# Mutating a nanobody against a Corynebacterium methyltransferase

The target, methylated-DNA--protein-cysteine methyltransferase: MGVAMEETFTALATDQGVRRIVFPGEDLSAGDWPVGERPATGQASRHMAEAEKQLEEYLAGQRQVFTVPVDLVDVTTPFRRRVLQALAQIPYGQTITYAQLAEAAGNPRAVRAVASACASNPLPILYPCHRVIHSDGSFGEYRGGRELKAALLEMERGGAGD

The starting nanobody (VHH): EVQLVESGGGVVQPGRSLRLSCAASGFTLSDYSMHWVRQAPGKGLEWIGNIFRGGLTLYNPSLKSLVTISRDDSTNTLYLQMNSLRAEDTAIYYCARYDTPDDYGTPYPDSWGKGTLVTVSS

A model of the two together, with the target as the first chain:
């Protein structure tokens, strides 16, 4: 079963790949984001369309693996890139803790820093920060909201049986 | 150049254990996340598990009690220990490397070995 939503995710891309995934209802006008990325050239437009198609398939419970190119230009520190690399390797239907993510990123003491990297993740879903939870099972903050995080995890648990 | 060479496959009786090796060259194994994946005859790829650069391991839940991933940094070798082997464990076993994504890459493994065949048969 998929995740039912009134609004959809939006992708922003460069010619190199998807640069940002925007949560349903998230305000695009904020100065913290590179707001001039839509519409771009024909290649960036194709990346955005493909990403949005794959996100729709994922939310419908029909996709577990993403194949769109990404552009990590907004991920500027080696540590944050290591965090995203670790996130990408958490399988569909599984979770790890923030402490485990810190260990996977190469600094087991940096739990607050990995949480910050998750909060500022420009490519949620593709770099699945929703798969990171507290050791007591609670979710912590998620930019798309705790209800969405819970729904994504429930969908993935049901689909990961294979 | 980056190379991954699996070994240790062969014919083994059900119920036995087997350790596979993946010798890495051209890079330092402990700087990367490494994965084991298998493909049974006529089936798609099945992820077994990984080991992150910091040493954390994750496993396919259906295999978690049967497998252990480890590495030996002094020999630059990745291992897959498999216990209580069953006929359904017959497959080609691959190791794969995840690179740090570049600015324009995708989040997928960048290097694969050629695989080693394990046949579980009486």

The site comprised a target helix bearing R81, Q85 and Q89, a neighbouring surface from P91 to A104, and an extended stretch from V65 to L72 beside L126 and Y127. Initially, the binder's CDR1 met target Q89, CDR2 lay toward target I96 and A104, and CDR3 spanned the helix and the extended stretch.

All structures and outcomes here were computed, not measured. Numbering is sequential along each chain and follows no antibody scheme.

## Round 1: N to T at position 50, G to F at 105, P to W at 107, Y to N at 108

Before these mutations, binder N50 grazed target Q89, G105 shared a backbone hydrogen bond with target V70, P107 rested on target Y127, and Y108 bonded to the backbone of target F66 and T67.

The variant ranked far lower and was dropped. It could not be placed reliably on the target. Two new aromatic rings may have crowded CDR3, but no single mutation could be blamed.

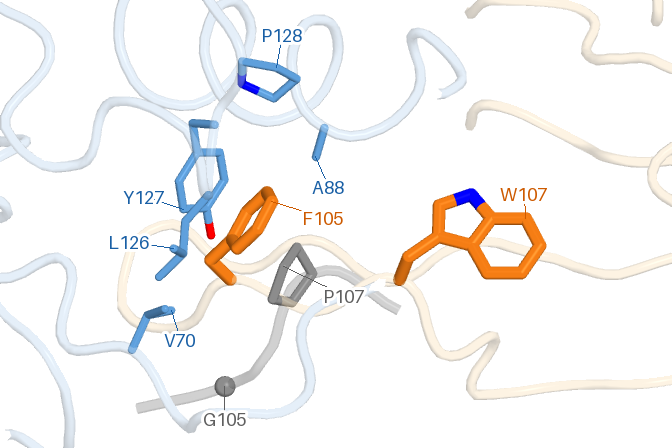
G to F at 105 and P to W at 107, overlaid on the earlier pose near target V70 and Y127, with old side chains gray, new ones orange and target residues blue. These views use one predicted model apiece and draw its polar contacts as dashes; only those that persist from model to model count as bonds in the text.

## Round 2: R to I at position 53

In CDR2, R53 lay against target R82, bringing two positive charges together. With isoleucine, predicted binding was stronger, and this became the working design.

I53 only brushed target A104, so the gain probably came from relieving repulsion more than from new packing.

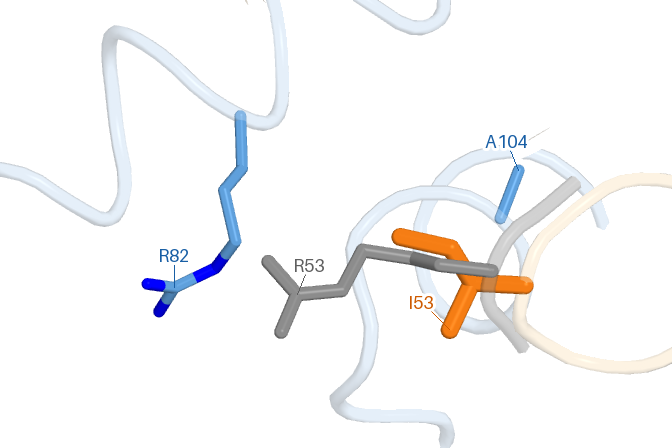
R to I at 53, with target R82 and A104.

## Round 3: Y to Q at position 98, D to G at 103, Y to R at 104, G to V at 105

In CDR3, Y98 touched target Q85 and Q89, while D103 bonded to the backbone of target L72 and formed a salt bridge with target R81. Y104 met target Q16, and G105 skimmed target V70 and Y127.

The ranking hardly moved, and the mutations were not kept. In a shifted pose, Q98 touched target Q89, G103 and R104 made backbone bonds to target V70 and Y127 respectively, and V105 nestled against target V70, L126 and Y127. Gains and losses may have cancelled.

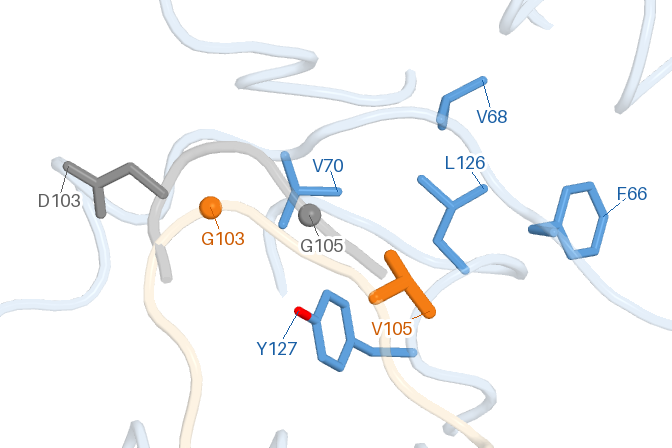
G to V at 105 and D to G at 103 near target V70, L126 and Y127, with the old binder overlaid on the new pose.

## Round 4: D to Q at position 99

D99 in CDR3 made only glancing contact with target Q85. Predicted affinity fell with glutamine, so aspartate stayed.

Q99 found no lasting partner on the target, and the contacts did not explain the loss.

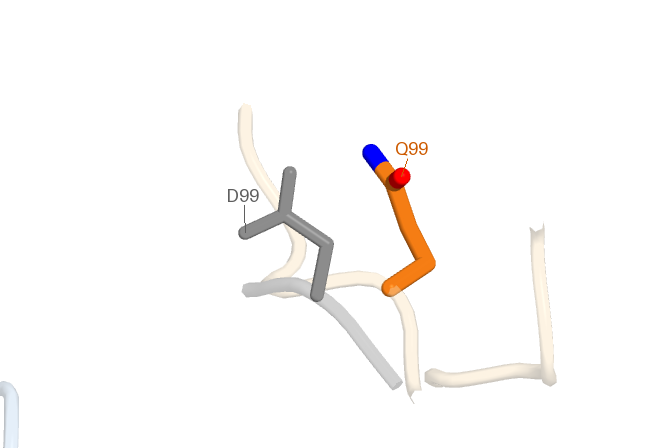
D to Q at 99, with the old binder overlaid on the new pose and no target residue near enough to draw.

## Round 5: S to Q at position 33

S33 in CDR1 hydrogen-bonded to target Q89. The glutamine variant ranked far lower and was discarded.

No dependable pose emerged. Glutamine can also form hydrogen bonds, but was perhaps too long to fit where serine sat.

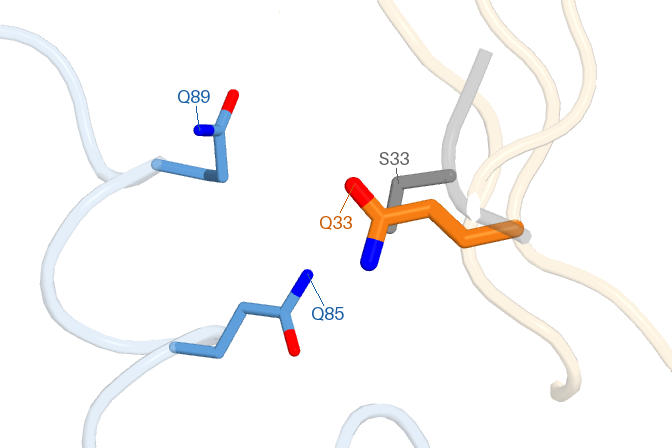
S to Q at 33, with target Q85 and Q89.

## Round 6: Y to E at position 108

Y108 in CDR3 hydrogen-bonded to the backbone of target F66. Glutamate was predicted to stabilize the complex and was carried forward.

E108 itself held no consistent target contact, but binder G105 regained its backbone bond with target V70. The benefit may have been indirect, through better seating of the loop.

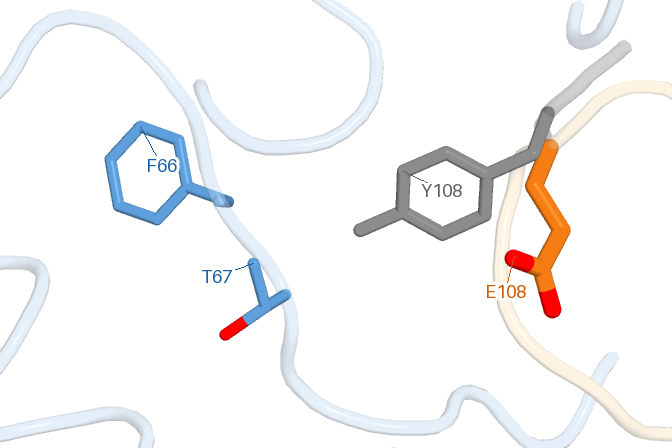
Y to E at 108, with target F66 and T67.

## Round 7: G to V at position 105

G105 in CDR3 met target V70 through that backbone bond. Predicted affinity rose with valine, which joined the working design.

The pose shifted, and V105 bonded to the backbone of target V68 and packed against target L126, while binder H35 and Y98 lost contacts with target Q89. Valine is hydrophobic and favors extended backbones, which probably suited this strand. The same mutation had brought no net gain in round 3, with other mutations alongside and a different background.

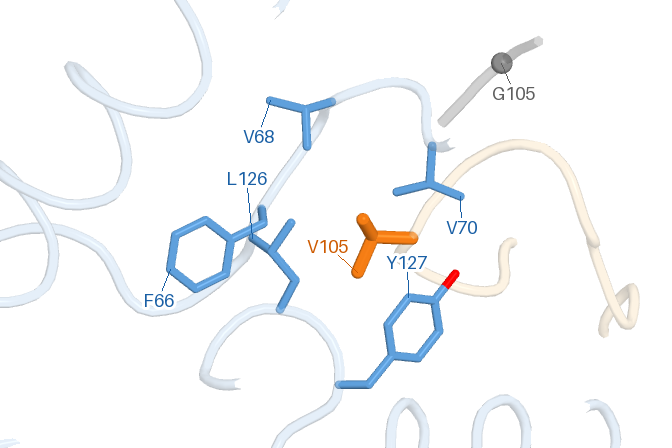
G to V at 105 near target V68, V70 and L126, with the old binder overlaid on the new pose.

## Round 8: G to A at position 54, D to E at 102, D to G at 103, P to Q at 107

G54 in CDR2 lightly touched target E103, A104 and G106. In CDR3, D102 formed a salt bridge with target R81, D103 bonded to the backbone of target V70, and P107 lay on target A88 and Q89.

The combination ranked higher, and all four mutations were kept. A54 packed against target A104, while E102 and G103 preserved their predecessors' interactions. Q107 touched target V65 and hydrogen-bonded to the backbone of target F66 and L126. Unlike proline, glutamine can donate hydrogen bonds from both backbone and side chain. That was a plausible source of the gain, although no variant isolated it.

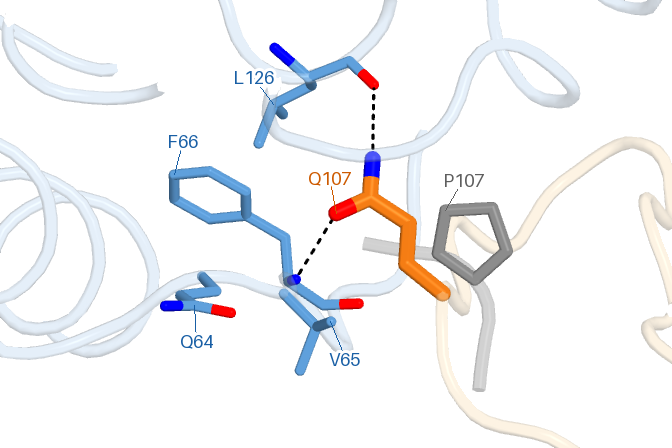
P to Q at 107 near target V65, F66 and L126, with the old binder overlaid on the new pose.

## Round 9: T to G at position 100

T100 in CDR3 hydrogen-bonded to target Q85 and packed against target A88. Glycine made predicted binding much weaker, so threonine remained.

G100 reached target Q85 through its backbone but no longer covered A88. Lost packing and a more flexible loop were likely costs.

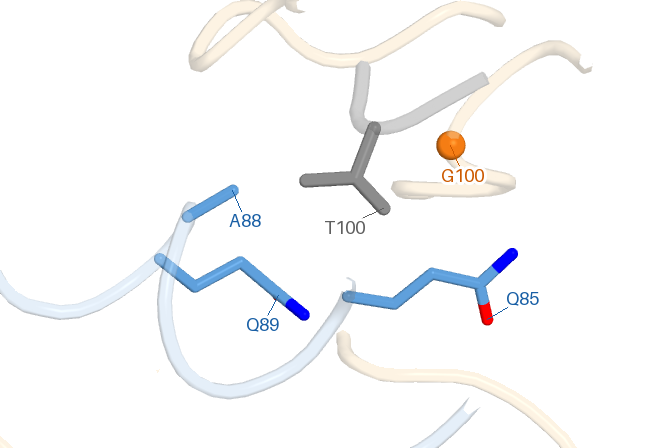
T to G at 100, with target Q85, A88 and Q89.

## Round 10: G to D at position 103

This mutation restored aspartate in CDR3, where G103 bonded to the backbone of target V70. Predicted affinity fell sharply, and glycine was retained.

D103 made no stable target contact, and binder I53, T100 and V105 each lost some packing. Aspartate had made that bond earlier, so it apparently suited the loop less well after the other mutations of round 8.

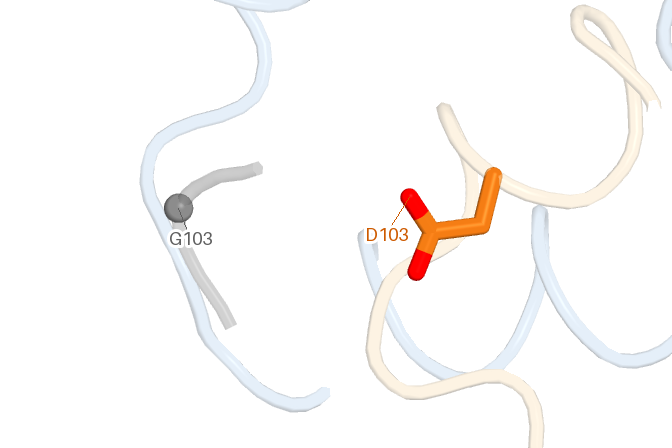
G to D at 103, with the old binder overlaid on the new pose and no target residue within drawing range.

## Round 11: G to F at position 103

The same glycine, paired with target V70, next became phenylalanine. Predicted binding was essentially unchanged, and the working design stood.

F103 kept the backbone bond. This suggested that the bond mattered more than side-chain size, and that aspartate's problem was its charge or backbone preferences.

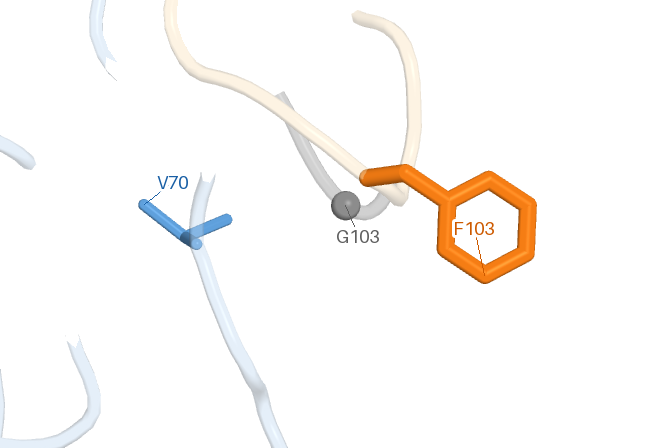
G to F at 103, with target V70.

## Round 12: T to F at position 100

Phenylalanine replaced binder T100, which contacted target Q85 and A88. The variant ranked about level and was not adopted.

F100 lacked the hydrogen bond but lay against target A88 and Q89. Broader packing apparently compensated for the polar contact.

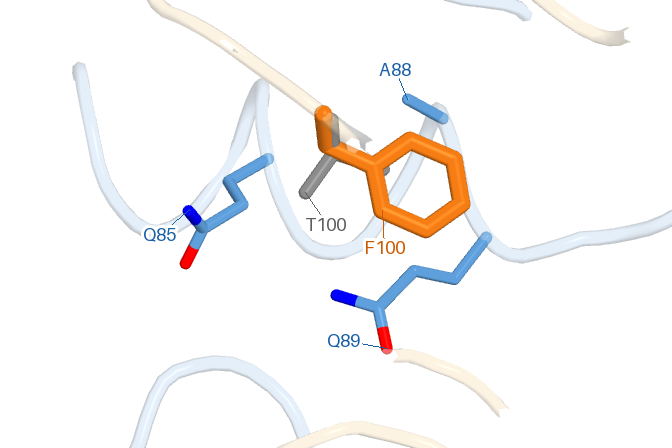
T to F at 100, with target Q85, A88 and Q89.

## Round 13: F to L at position 52

F52 in CDR2 covered target Q89, I90 and A104. Leucine was predicted to destabilize the complex and was set aside.

Of those partners, L52 retained only target Q89. Although still hydrophobic, it probably could not span the surface that the ring had covered.

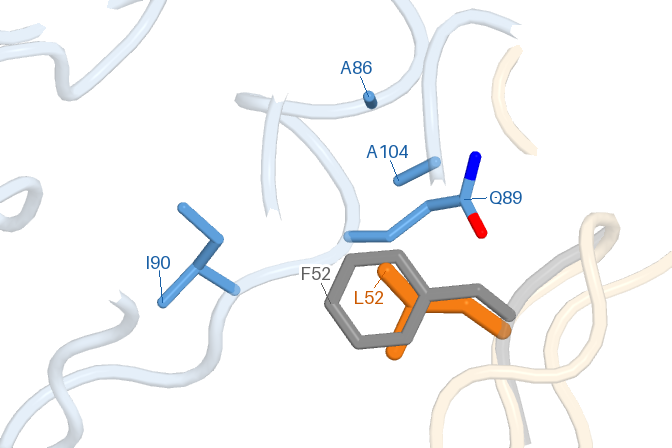
F to L at 52, with target A86, Q89, I90 and A104.

## Round 14: S to Y at position 33

By now, S33 in CDR1 simply rested against target Q89. With tyrosine the design ranked lower, so serine stayed.

Y33 still touched target Q89, but binder I53 and T100 lost packing, and E102 lost its salt bridge to target R81. As with glutamine, a larger side chain seemed to disturb the fit.

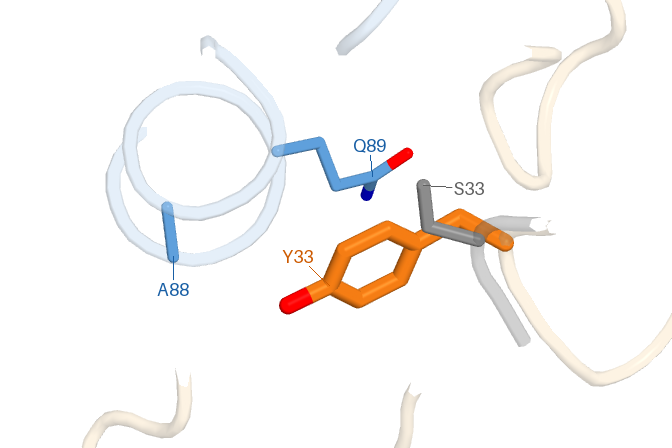
S to Y at 33, with target A88 and Q89.

## Round 15: T to R at position 100

Arginine took the place of binder T100 against target Q85 and A88. Predicted binding was far weaker, and the mutation was rejected.

R100 scarcely reached target Q85. Binder E102 lost its salt bridge, and V105 lost contact with target F66. Since phenylalanine was tolerated, bulk alone was an unlikely cause, and positive charge near target R81 may have been responsible.

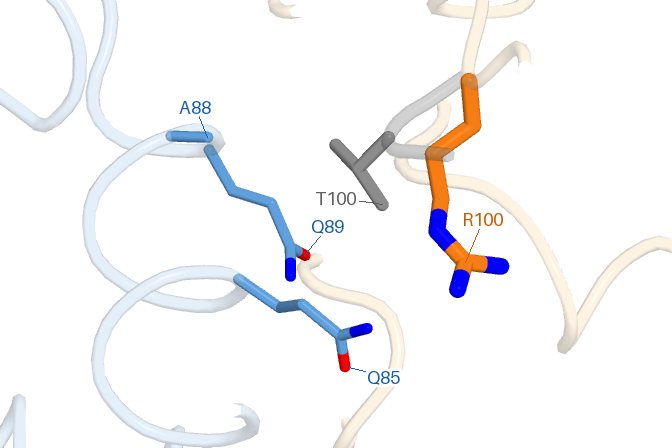
T to R at 100, with target Q85, A88 and Q89.

## The final design and what the target favors

The best design came from round 8, included the mutations of rounds 2, 6 and 7, and ranked far higher than the start, with a confidently predicted interface.

Its sequence: EVQLVESGGGVVQPGRSLRLSCAASGFTLSDYSMHWVRQAPGKGLEWIGNIFIAGLTLYNPSLKSLVTISRDDSTNTLYLQMNSLRAEDTAIYYCARYDTPEGYVTQEPDSWGKGTLVTVSS

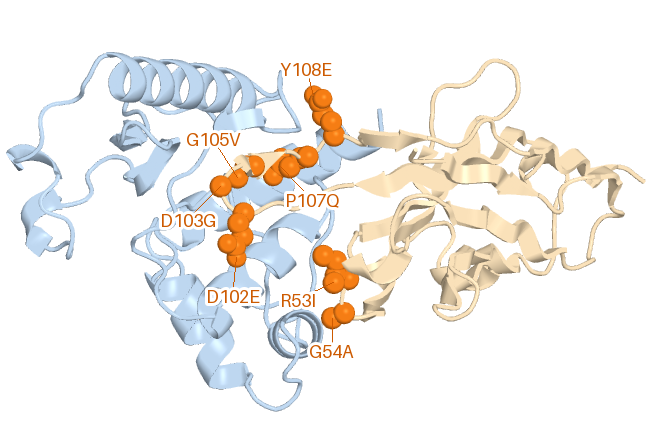
The final complex, with the target pale blue, the binder pale orange and side chains that differ from the start as orange spheres.

Against the target's helices, the predictions favored a small serine at binder position 33, an aromatic ring at 52 and an uncharged isoleucine at 53. Position 100 did best with a neutral side chain covering target A88, either threonine or phenylalanine, while an acidic residue at 102 paired with target R81.

Along the extended stretch, they favored backbone pairing of binder 103, 105 and 107 with target V70, V68 and F66 respectively. Glycine or phenylalanine served at 103, and valine at 105 added hydrophobic packing. Binder Q107 and A54 were supported only as part of a group, while D99 and E108 were preferred without a direct contact to explain why.

The predictions argued against arginine at binder 53 or 100, large side chains at 33, trimming 52 to leucine or 100 to glycine, and aspartate at 103 in the final loop.